# Designing a nanobody against a glyoxalase-like protein

The target is a glyoxalase-like domain-containing protein from Ktedonobacteria.

Target sequence: MAQLLQITFDSANPQKLALFWAEVLGYHLQPPPHGFVSWEEWHQKEGHAQNAYDFAAIIDPKGLDSRIFFQRVPEPKAAKNRVHLDVNVSRRISEQPEEVKQNFVASEAERLKELGAREINRYNENGDYWITLADPEGNEFCIQ

Starting nanobody, numbered sequentially along the chain: EVQLVESGGGLVQAGGSLRLSCVASGIISSNVLTAWYRQPPGNERDWVATIFRELIYYADSVKGRFTVSRDNAKNTLYLQMNSLEPEDTATYYCWDNYYDIWGQGTLVTVSS

Computed backbone of the complex, before any changes:
């Protein structure tokens, strides 16, 4: 029986990084509990207002995938990722011609760069096309 | 909530023409990939054509016979179908990649 996986990012700025990854994945920030307009308000009521920005989470609006969690850490990123996320942005058009898929993936890279990503390289190998990006905190990932 | 509504289907003789419309309740941006699909009776849904920005792509089976166009003022995507063949008989759907939504479909029947 397969287990569920939840991804957690260590981050210097969890709120900002969470918003970026929501744009990559089509996810939304997890809303605060009902009756609150913000996580700050909720943390203040719970006596933890100083922790309001130490965490963020994003959720799949369709409820199909596990949430992704972001937690503040004091340590900066010092090396390349040992784990590399691959995001299939073209999965819904997989049956369409390769030029359509490649044009769409390239367009998504440009959109993500406007949102703070940095492009590292583009690859077209053995019928596969993908682009390697770094998120705003320098974490490498691919879109395909 | 964005909704897509197709219209313009019907019965037509082989060699004839039809124009399908897909009206969106929200604005269809040229930056959004939008496509036409069709599902022949008893078969799987097949890709027909895609419009993305200024680029338009067609399946080989319809190339030269079908034309996609957009009217931004009417928030409408069109599929002009010429030289129709019985094999074009299907329910035609428009699809929006950004919202991952389908219209309800419009039936096209091409008789011999």
């Amino acid at each position: 029986m397969a287990q569920l996986l939840q991804i957690t990012f260590d981050s210097a700025n969890p709120q900002k990084l969470a918003l970026f990854w929501a744009e990559v994945l089509g996810y939304h920030l997890q809303p605060p509990p009902h009756g609150f307009v913000s996580w700050e308000e909720w943390h203040q009521k719970e006596g933890h207002a100083q922790n309001a920005y130490d965490f963020a989470a994003i959720i799949d609006p369709k409820g199909l995938d596990s949430r992704i969690f972001f937690q503040r850490v004091p340590e900066p990123k010092a090396a390349k990722n040992r784990v590399h996320l691959d995001v299939n942005v073209s999965r819904r058009i997989s049956e369409q011609p390769e030029e359509v898929k490649q044009n769409f993936v390239a367009s998504e890279a440009e959109r993500l760069k406007e949102l703070g990503a940095r492009e590292i390289n583009r690859y077209n190998e053995n019928g596969d096309y993908w682009i390697t990006l770094a998120d705003p905190e320098g974490n490498e990932f691919c879109i395909q | 909530e964005v909704q897509l509504v197709e219209s313009g289907g019907g019965l037509v003789q082989a060699g004839g023409s039809l124009r399908l419309s897909c009206v969106a309740s929200g604005i269809i941006s040229s930056n959004v990939l939008t496509a036409w699909y069709r599902q022949p009776p008893g078969n799987e849904r097949d890709w027909v054509a895609t419009i993305f920005r200024e680029l338009i792509y067609y399946a080989d089976s319809v190339k030269g016979r079908f034309t996609v166009s957009r009217d931004n003022a009417k928030n409408t995507l069109y599929l002009q179908m010429n030289s129709l063949e019985p094999e074009d008989t299907a329910t035609y759907y428009c699809w929006d990649n950004y919202y991952d939504i389908w219209g309800q479909g419009t039936l096209v029947t091409v008789s011999s």

All structures and binding outcomes here come from computer prediction, not from measurement.

## The CDR loops and the target's helix

Problem: Round 1 makes two substitutions in the binder, F52->Y and D100->W. F52 rests against target F104 and S107, while D100 forms salt bridges with target K62 and R92. What happens?

Solution: The pair is predicted to weaken binding greatly, leaving no reliable pose. Burying a hydroxyl or losing the negative charge could each be responsible.

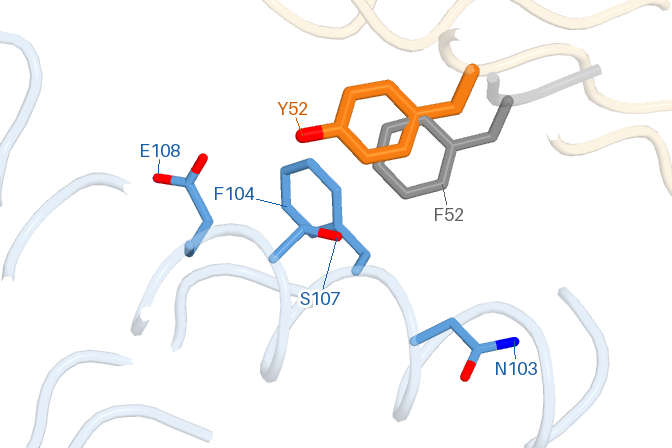
F52->Y near target N103, F104, S107 and E108, with the old side chain gray, the new one orange and the target's residues blue. Dashes in these pictures mark polar contacts in a single prediction; a bond that most other predictions lack is treated as absent in the text.

Problem: Round 2 combines S30->D and Y57->F. S30 has no stable target contact, whereas Y57 lies against target E99 and V100 and hydrogen-bonds to N103. How does the pair fare?

Solution: Predicted binding is essentially unchanged, and neither substitution is kept. D30 finds no steady partner, and F57 retains the packing without the hydrogen bond.

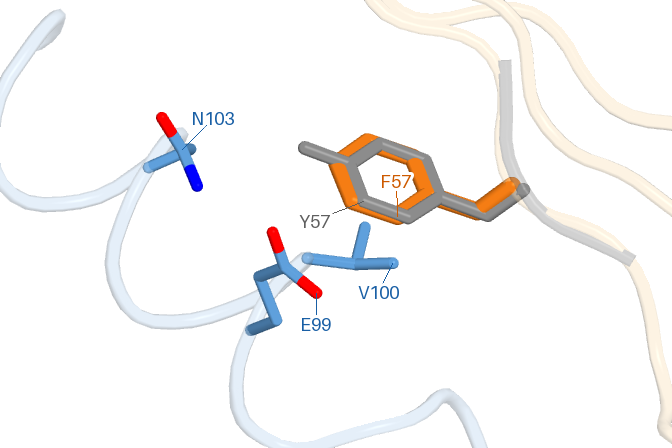
Y57->F beside target E99, V100 and N103.

Problem: What does Y57->F do alone in round 3, removing the hydroxyl that bonds to target N103?

Solution: It is computed to be neutral, so Y57 stays. The ring still meets target E99 and V100, suggesting that packing matters more here than the hydrogen bond.

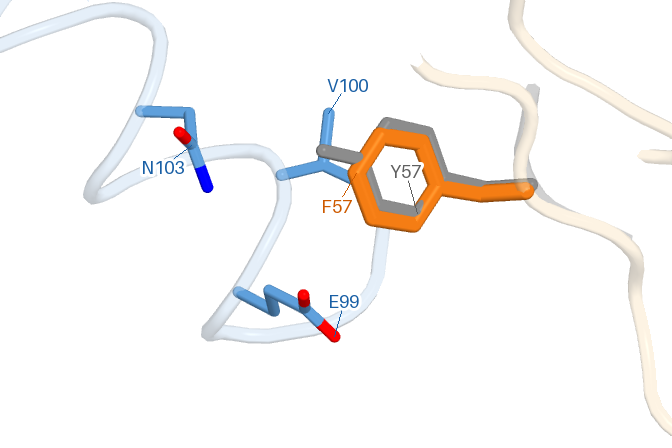
Y57->F with target E99, V100 and N103.

Problem: Round 4 tries L33->Y and N97->I. L33 sits against target I93 and F104, and N97 only grazes target R92, I93 and F104. Does more bulk help?

Solution: The combination is computed to be highly unfavorable, and no dependable complex emerges. The hydrophobic patch may be overcrowded, though neither substitution can be singled out.

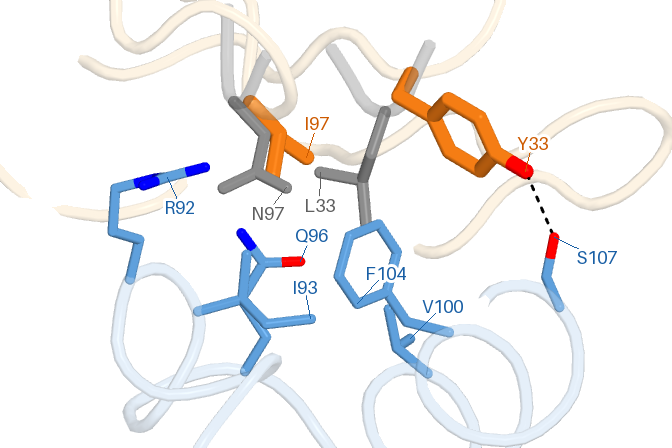
L33->Y and N97->I near target R92, I93, V100 and F104.

Problem: Round 5 makes Y57->N. Can a small amide replace the ring that covers target E99 and V100?

Solution: This is predicted to weaken binding sharply, with no convincing pose. Since phenylalanine is tolerated, the likely cause is the loss of a broad packing surface.

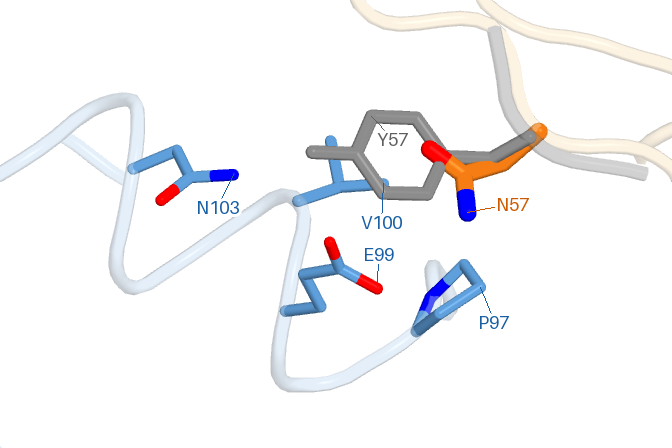
Y57->N near target P97, E99, V100 and N103.

Problem: The binder's T50 hydrogen-bonds to target Q96. What follows from T50->N in round 6?

Solution: The substitution is computed to be unfavorable, and the binder's placement becomes uncertain. Asparagine can also form hydrogen bonds, but its longer reach and different shape may not fit here.

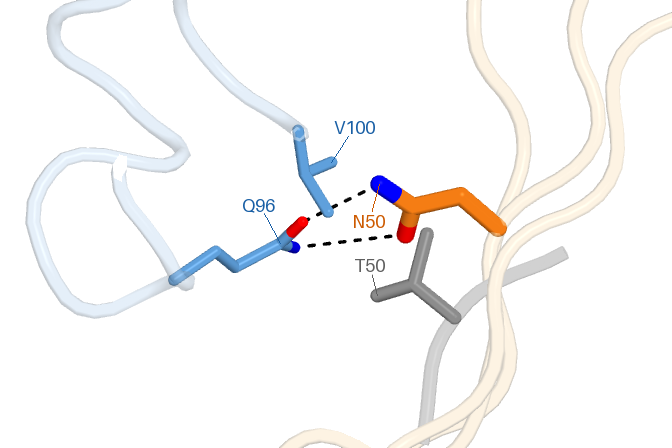
T50->N beside target Q96 and V100.

Problem: Round 7 pairs L33->Y, at the contact with target I93 and F104, with Y57->H, at the contact with target E99, V100 and N103. What do these rings bring?

Solution: Together they are predicted to weaken binding severely, yielding no trustworthy pose. Tyrosine may be too large for its site, or histidine too small and polar for its own.

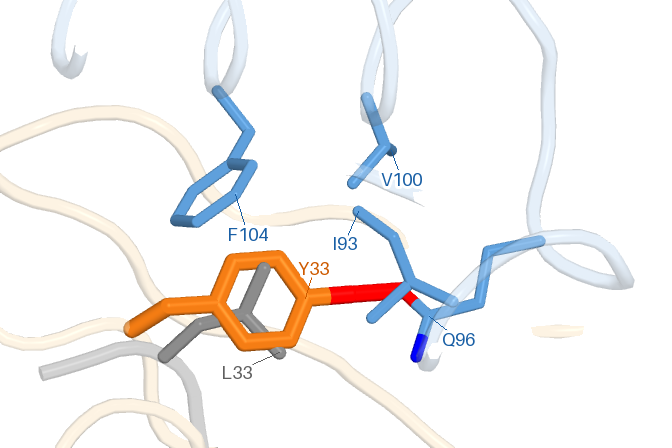
L33->Y among target I93, Q96, V100 and F104.

Problem: Round 8 makes T50->W and D100->Q, replacing the partner of target Q96 and the acid that pairs with target K62 and R92. What is the effect?

Solution: The computed effect is strongly unfavorable, with no settled binding arrangement. Tryptophan may not fit threonine's space, and neutral glutamine cannot form salt bridges. Either could explain it.

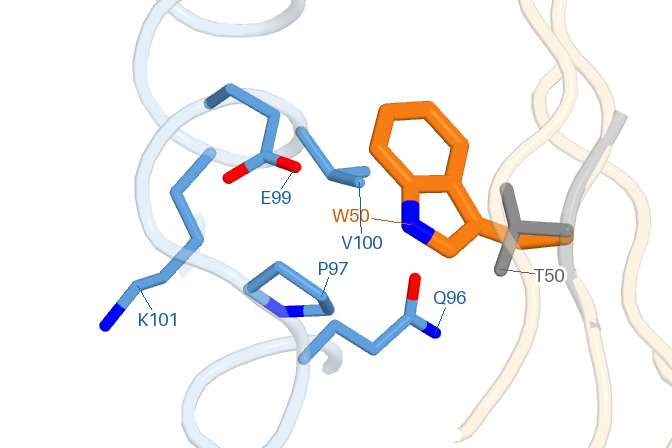
T50->W, overlaid on the earlier design's pose, near target Q96, P97, E99, V100 and K101.

## CDR3 and the edges of the interface

Problem: The binder's Y98 makes no lasting contact with the target. Does Y98->E matter in round 9?

Solution: It is predicted to strengthen binding, and this variant becomes the best design so far. E98 has no steady partner either, so the contacts do not explain the gain.

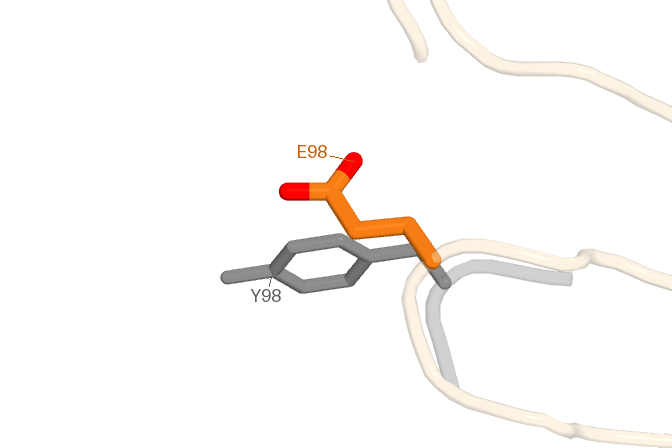
Y98->E, with no target residue close enough to be drawn.

Problem: Round 10 adds L33->I and Y57->H to the E98 design. L33 meets target I93 and F104, and Y57 meets target E99, V100 and N103. How do the replacements compare?

Solution: They are computed to be very unfavorable, and the model finds no reliable pose. Isoleucine branches closer to the backbone and histidine offers less nonpolar surface, but their effects cannot be separated.

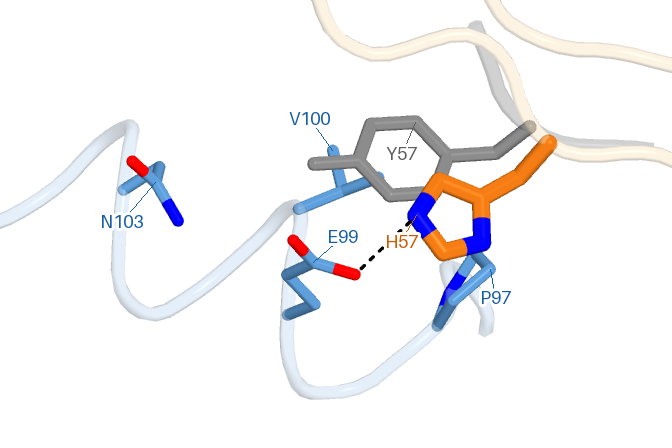
Y57->H near target P97, E99, V100 and N103.

Problem: Round 11 makes E98->Q, neutralizing a side chain without stable target contacts. Does its charge count?

Solution: Predicted binding stays about level, and E98 is retained. Q98 also lacks a steady partner. The earlier gain therefore seems to owe more to replacing tyrosine than to adding charge.

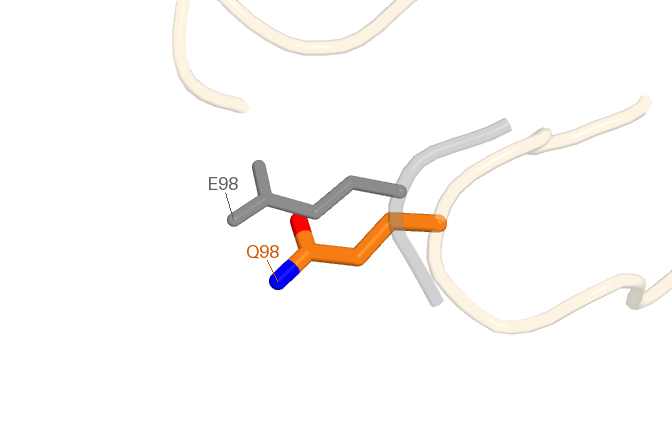
E98->Q, with no target residue near enough to appear.

Problem: Round 12 combines L55->Y and W95->Q. L55 touches target N103, and W95 lies against target R92 and I93. What results?

Solution: The pair is predicted to weaken binding substantially. Y55 has no steady contact, and Q95 hydrogen-bonds to the backbone of target R92. Target E95 gains a salt bridge with binder R45 but loses its hydrogen bond with binder Y37. The new polar contacts may not repay the packing lost at both positions.

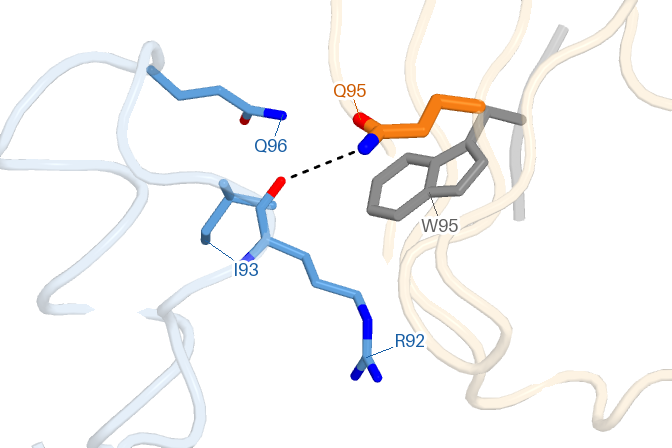
W95->Q beside target R92, I93 and Q96.

## CDR2 and the patch around target F104

Problem: Round 13 makes R53->K and Y57->W. R53 hydrogen-bonds to target S107, while Y57 covers target E99 and V100 and bonds to N103. Where does this leave binding?

Solution: The pair is computed to be favorable and joins E98 in the best design so far. K53 keeps the bond to S107, and W57 packs against E99, V100 and N103. Binder L55 loses its contact with N103, and binder D100 its salt bridge with target K62. The broader ring plausibly helps, although neither substitution is tested alone.

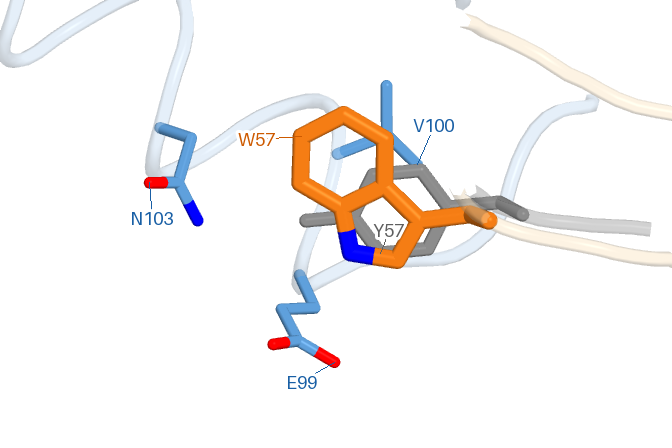
Y57->W beside target E99, V100 and N103.

Problem: Round 14 tries L33->I and D100->G. L33 contacts target I93 and F104, and D100 both packs against and forms a salt bridge with target R92. What happens?

Solution: A large weakening of binding is predicted. I33 keeps both contacts, but G100 hardly reaches R92. Binder Y37 lets go of target E95, and binder W47 stops packing against target Q96. Binder N31, T50 and N97 gain contacts with target E108, V100 and I93, respectively. Losing the salt bridge may let the binder shift, though I33 could contribute.

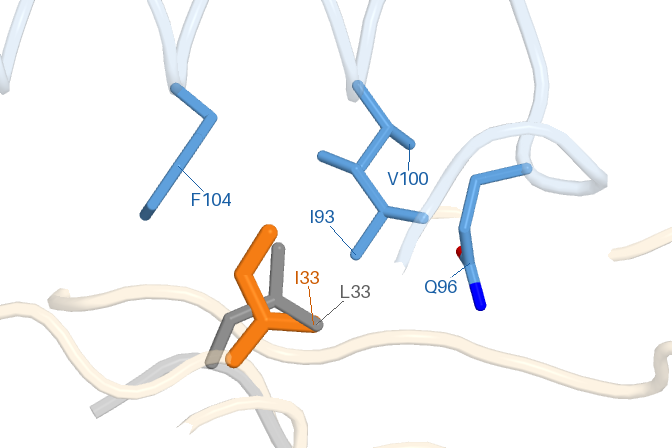
L33->I among target I93, Q96, V100 and F104.

Problem: Round 15 pairs F52->W with N97->S. F52 rests on target F104 and S107, while N97 brushes target R92, I93 and F104. Does growing one and shrinking the other pay?

Solution: The combination is computed to be unfavorable. W52 keeps both contacts, and S97 grazes only R92 and I93. Binder L33 and T50 now pack against target Q96, but L33 loses target F104 and binder Y37 loses target E95. The larger ring may displace its neighbors.

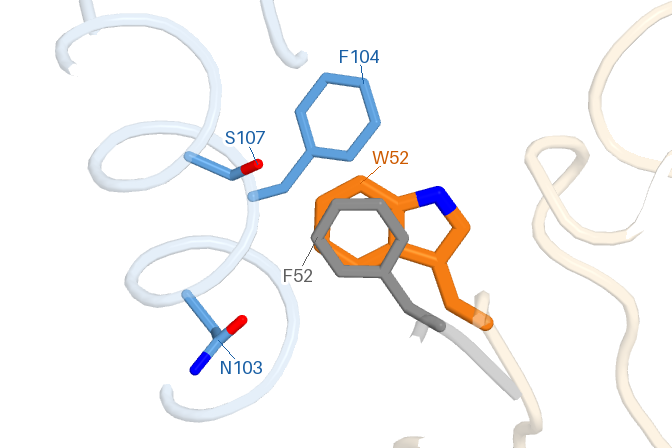
F52->W near target N103, F104 and S107.

Problem: What does F52->W do alone in round 16, at the contact with target F104 and S107?

Solution: It is predicted to weaken binding. W52 keeps those contacts and adds target N103, yet binder L33 again loses target F104. Tryptophan probably disturbs the way L33 and F52 share that ring.

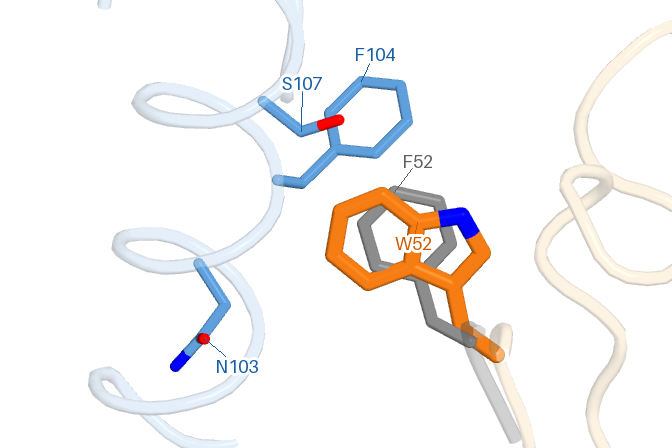
F52->W with target N103, F104 and S107.

Problem: Round 17 makes L33->D. How does an acid fare where leucine meets target I93 and F104?

Solution: It is computed to be highly unfavorable, leaving no credible pose. A charge there would probably shed water without finding a compensating partner.

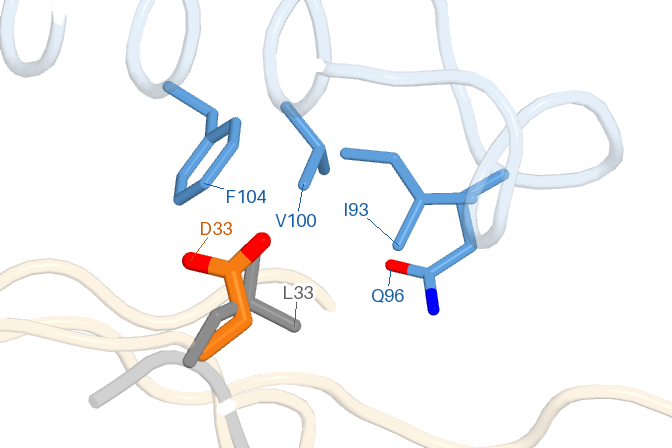
L33->D, overlaid on the earlier design's pose, among target I93, Q96, V100 and F104.

## The whole interface

The best design overall comes from round 13 and carries R53->K, Y57->W and Y98->E. It is predicted to bind much more strongly than the starting nanobody, with moderate confidence in the modelled interface.

Final sequence: EVQLVESGGGLVQAGGSLRLSCVASGIISSNVLTAWYRQPPGNERDWVATIFKELIWYADSVKGRFTVSRDNAKNTLYLQMNSLEPEDTATYYCWDNEYDIWGQGTLVTVSS

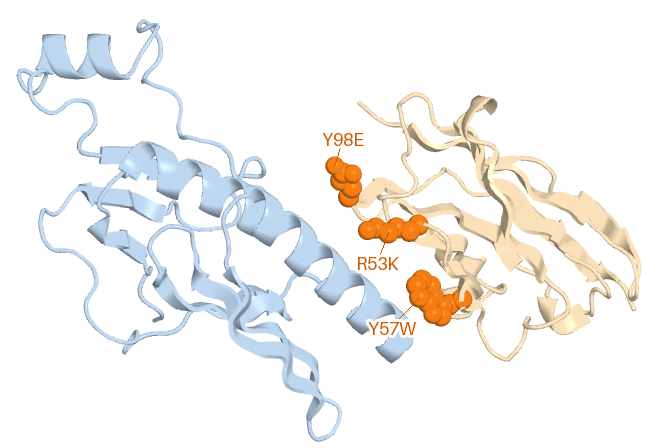
The final complex, with the target pale blue, the binder pale orange and the side chains that differ from the start as orange spheres.

The predictions favor nonpolar side chains fitted closely to target I93 and F104, namely leucine at binder position 33 and phenylalanine at 52. Position 57 wants a large aromatic ring over target E99, V100 and N103, with the hydroxyl dispensable. Position 98 does better with glutamate or glutamine than with tyrosine.

Binder Y37, W47 and T50 hold target E95, Q96 and P97, and K53 bonds to target S107. Binder W95 packs against target R92 and I93, while D100 supplies an acid for R92. Keeping W95 and D100 looks prudent, although their replacements appear only in pairs.

The predictions argue against an acid at binder position 33, asparagine at 50 or 57, and tryptophan at 52, where an added contact comes at a neighbor's expense.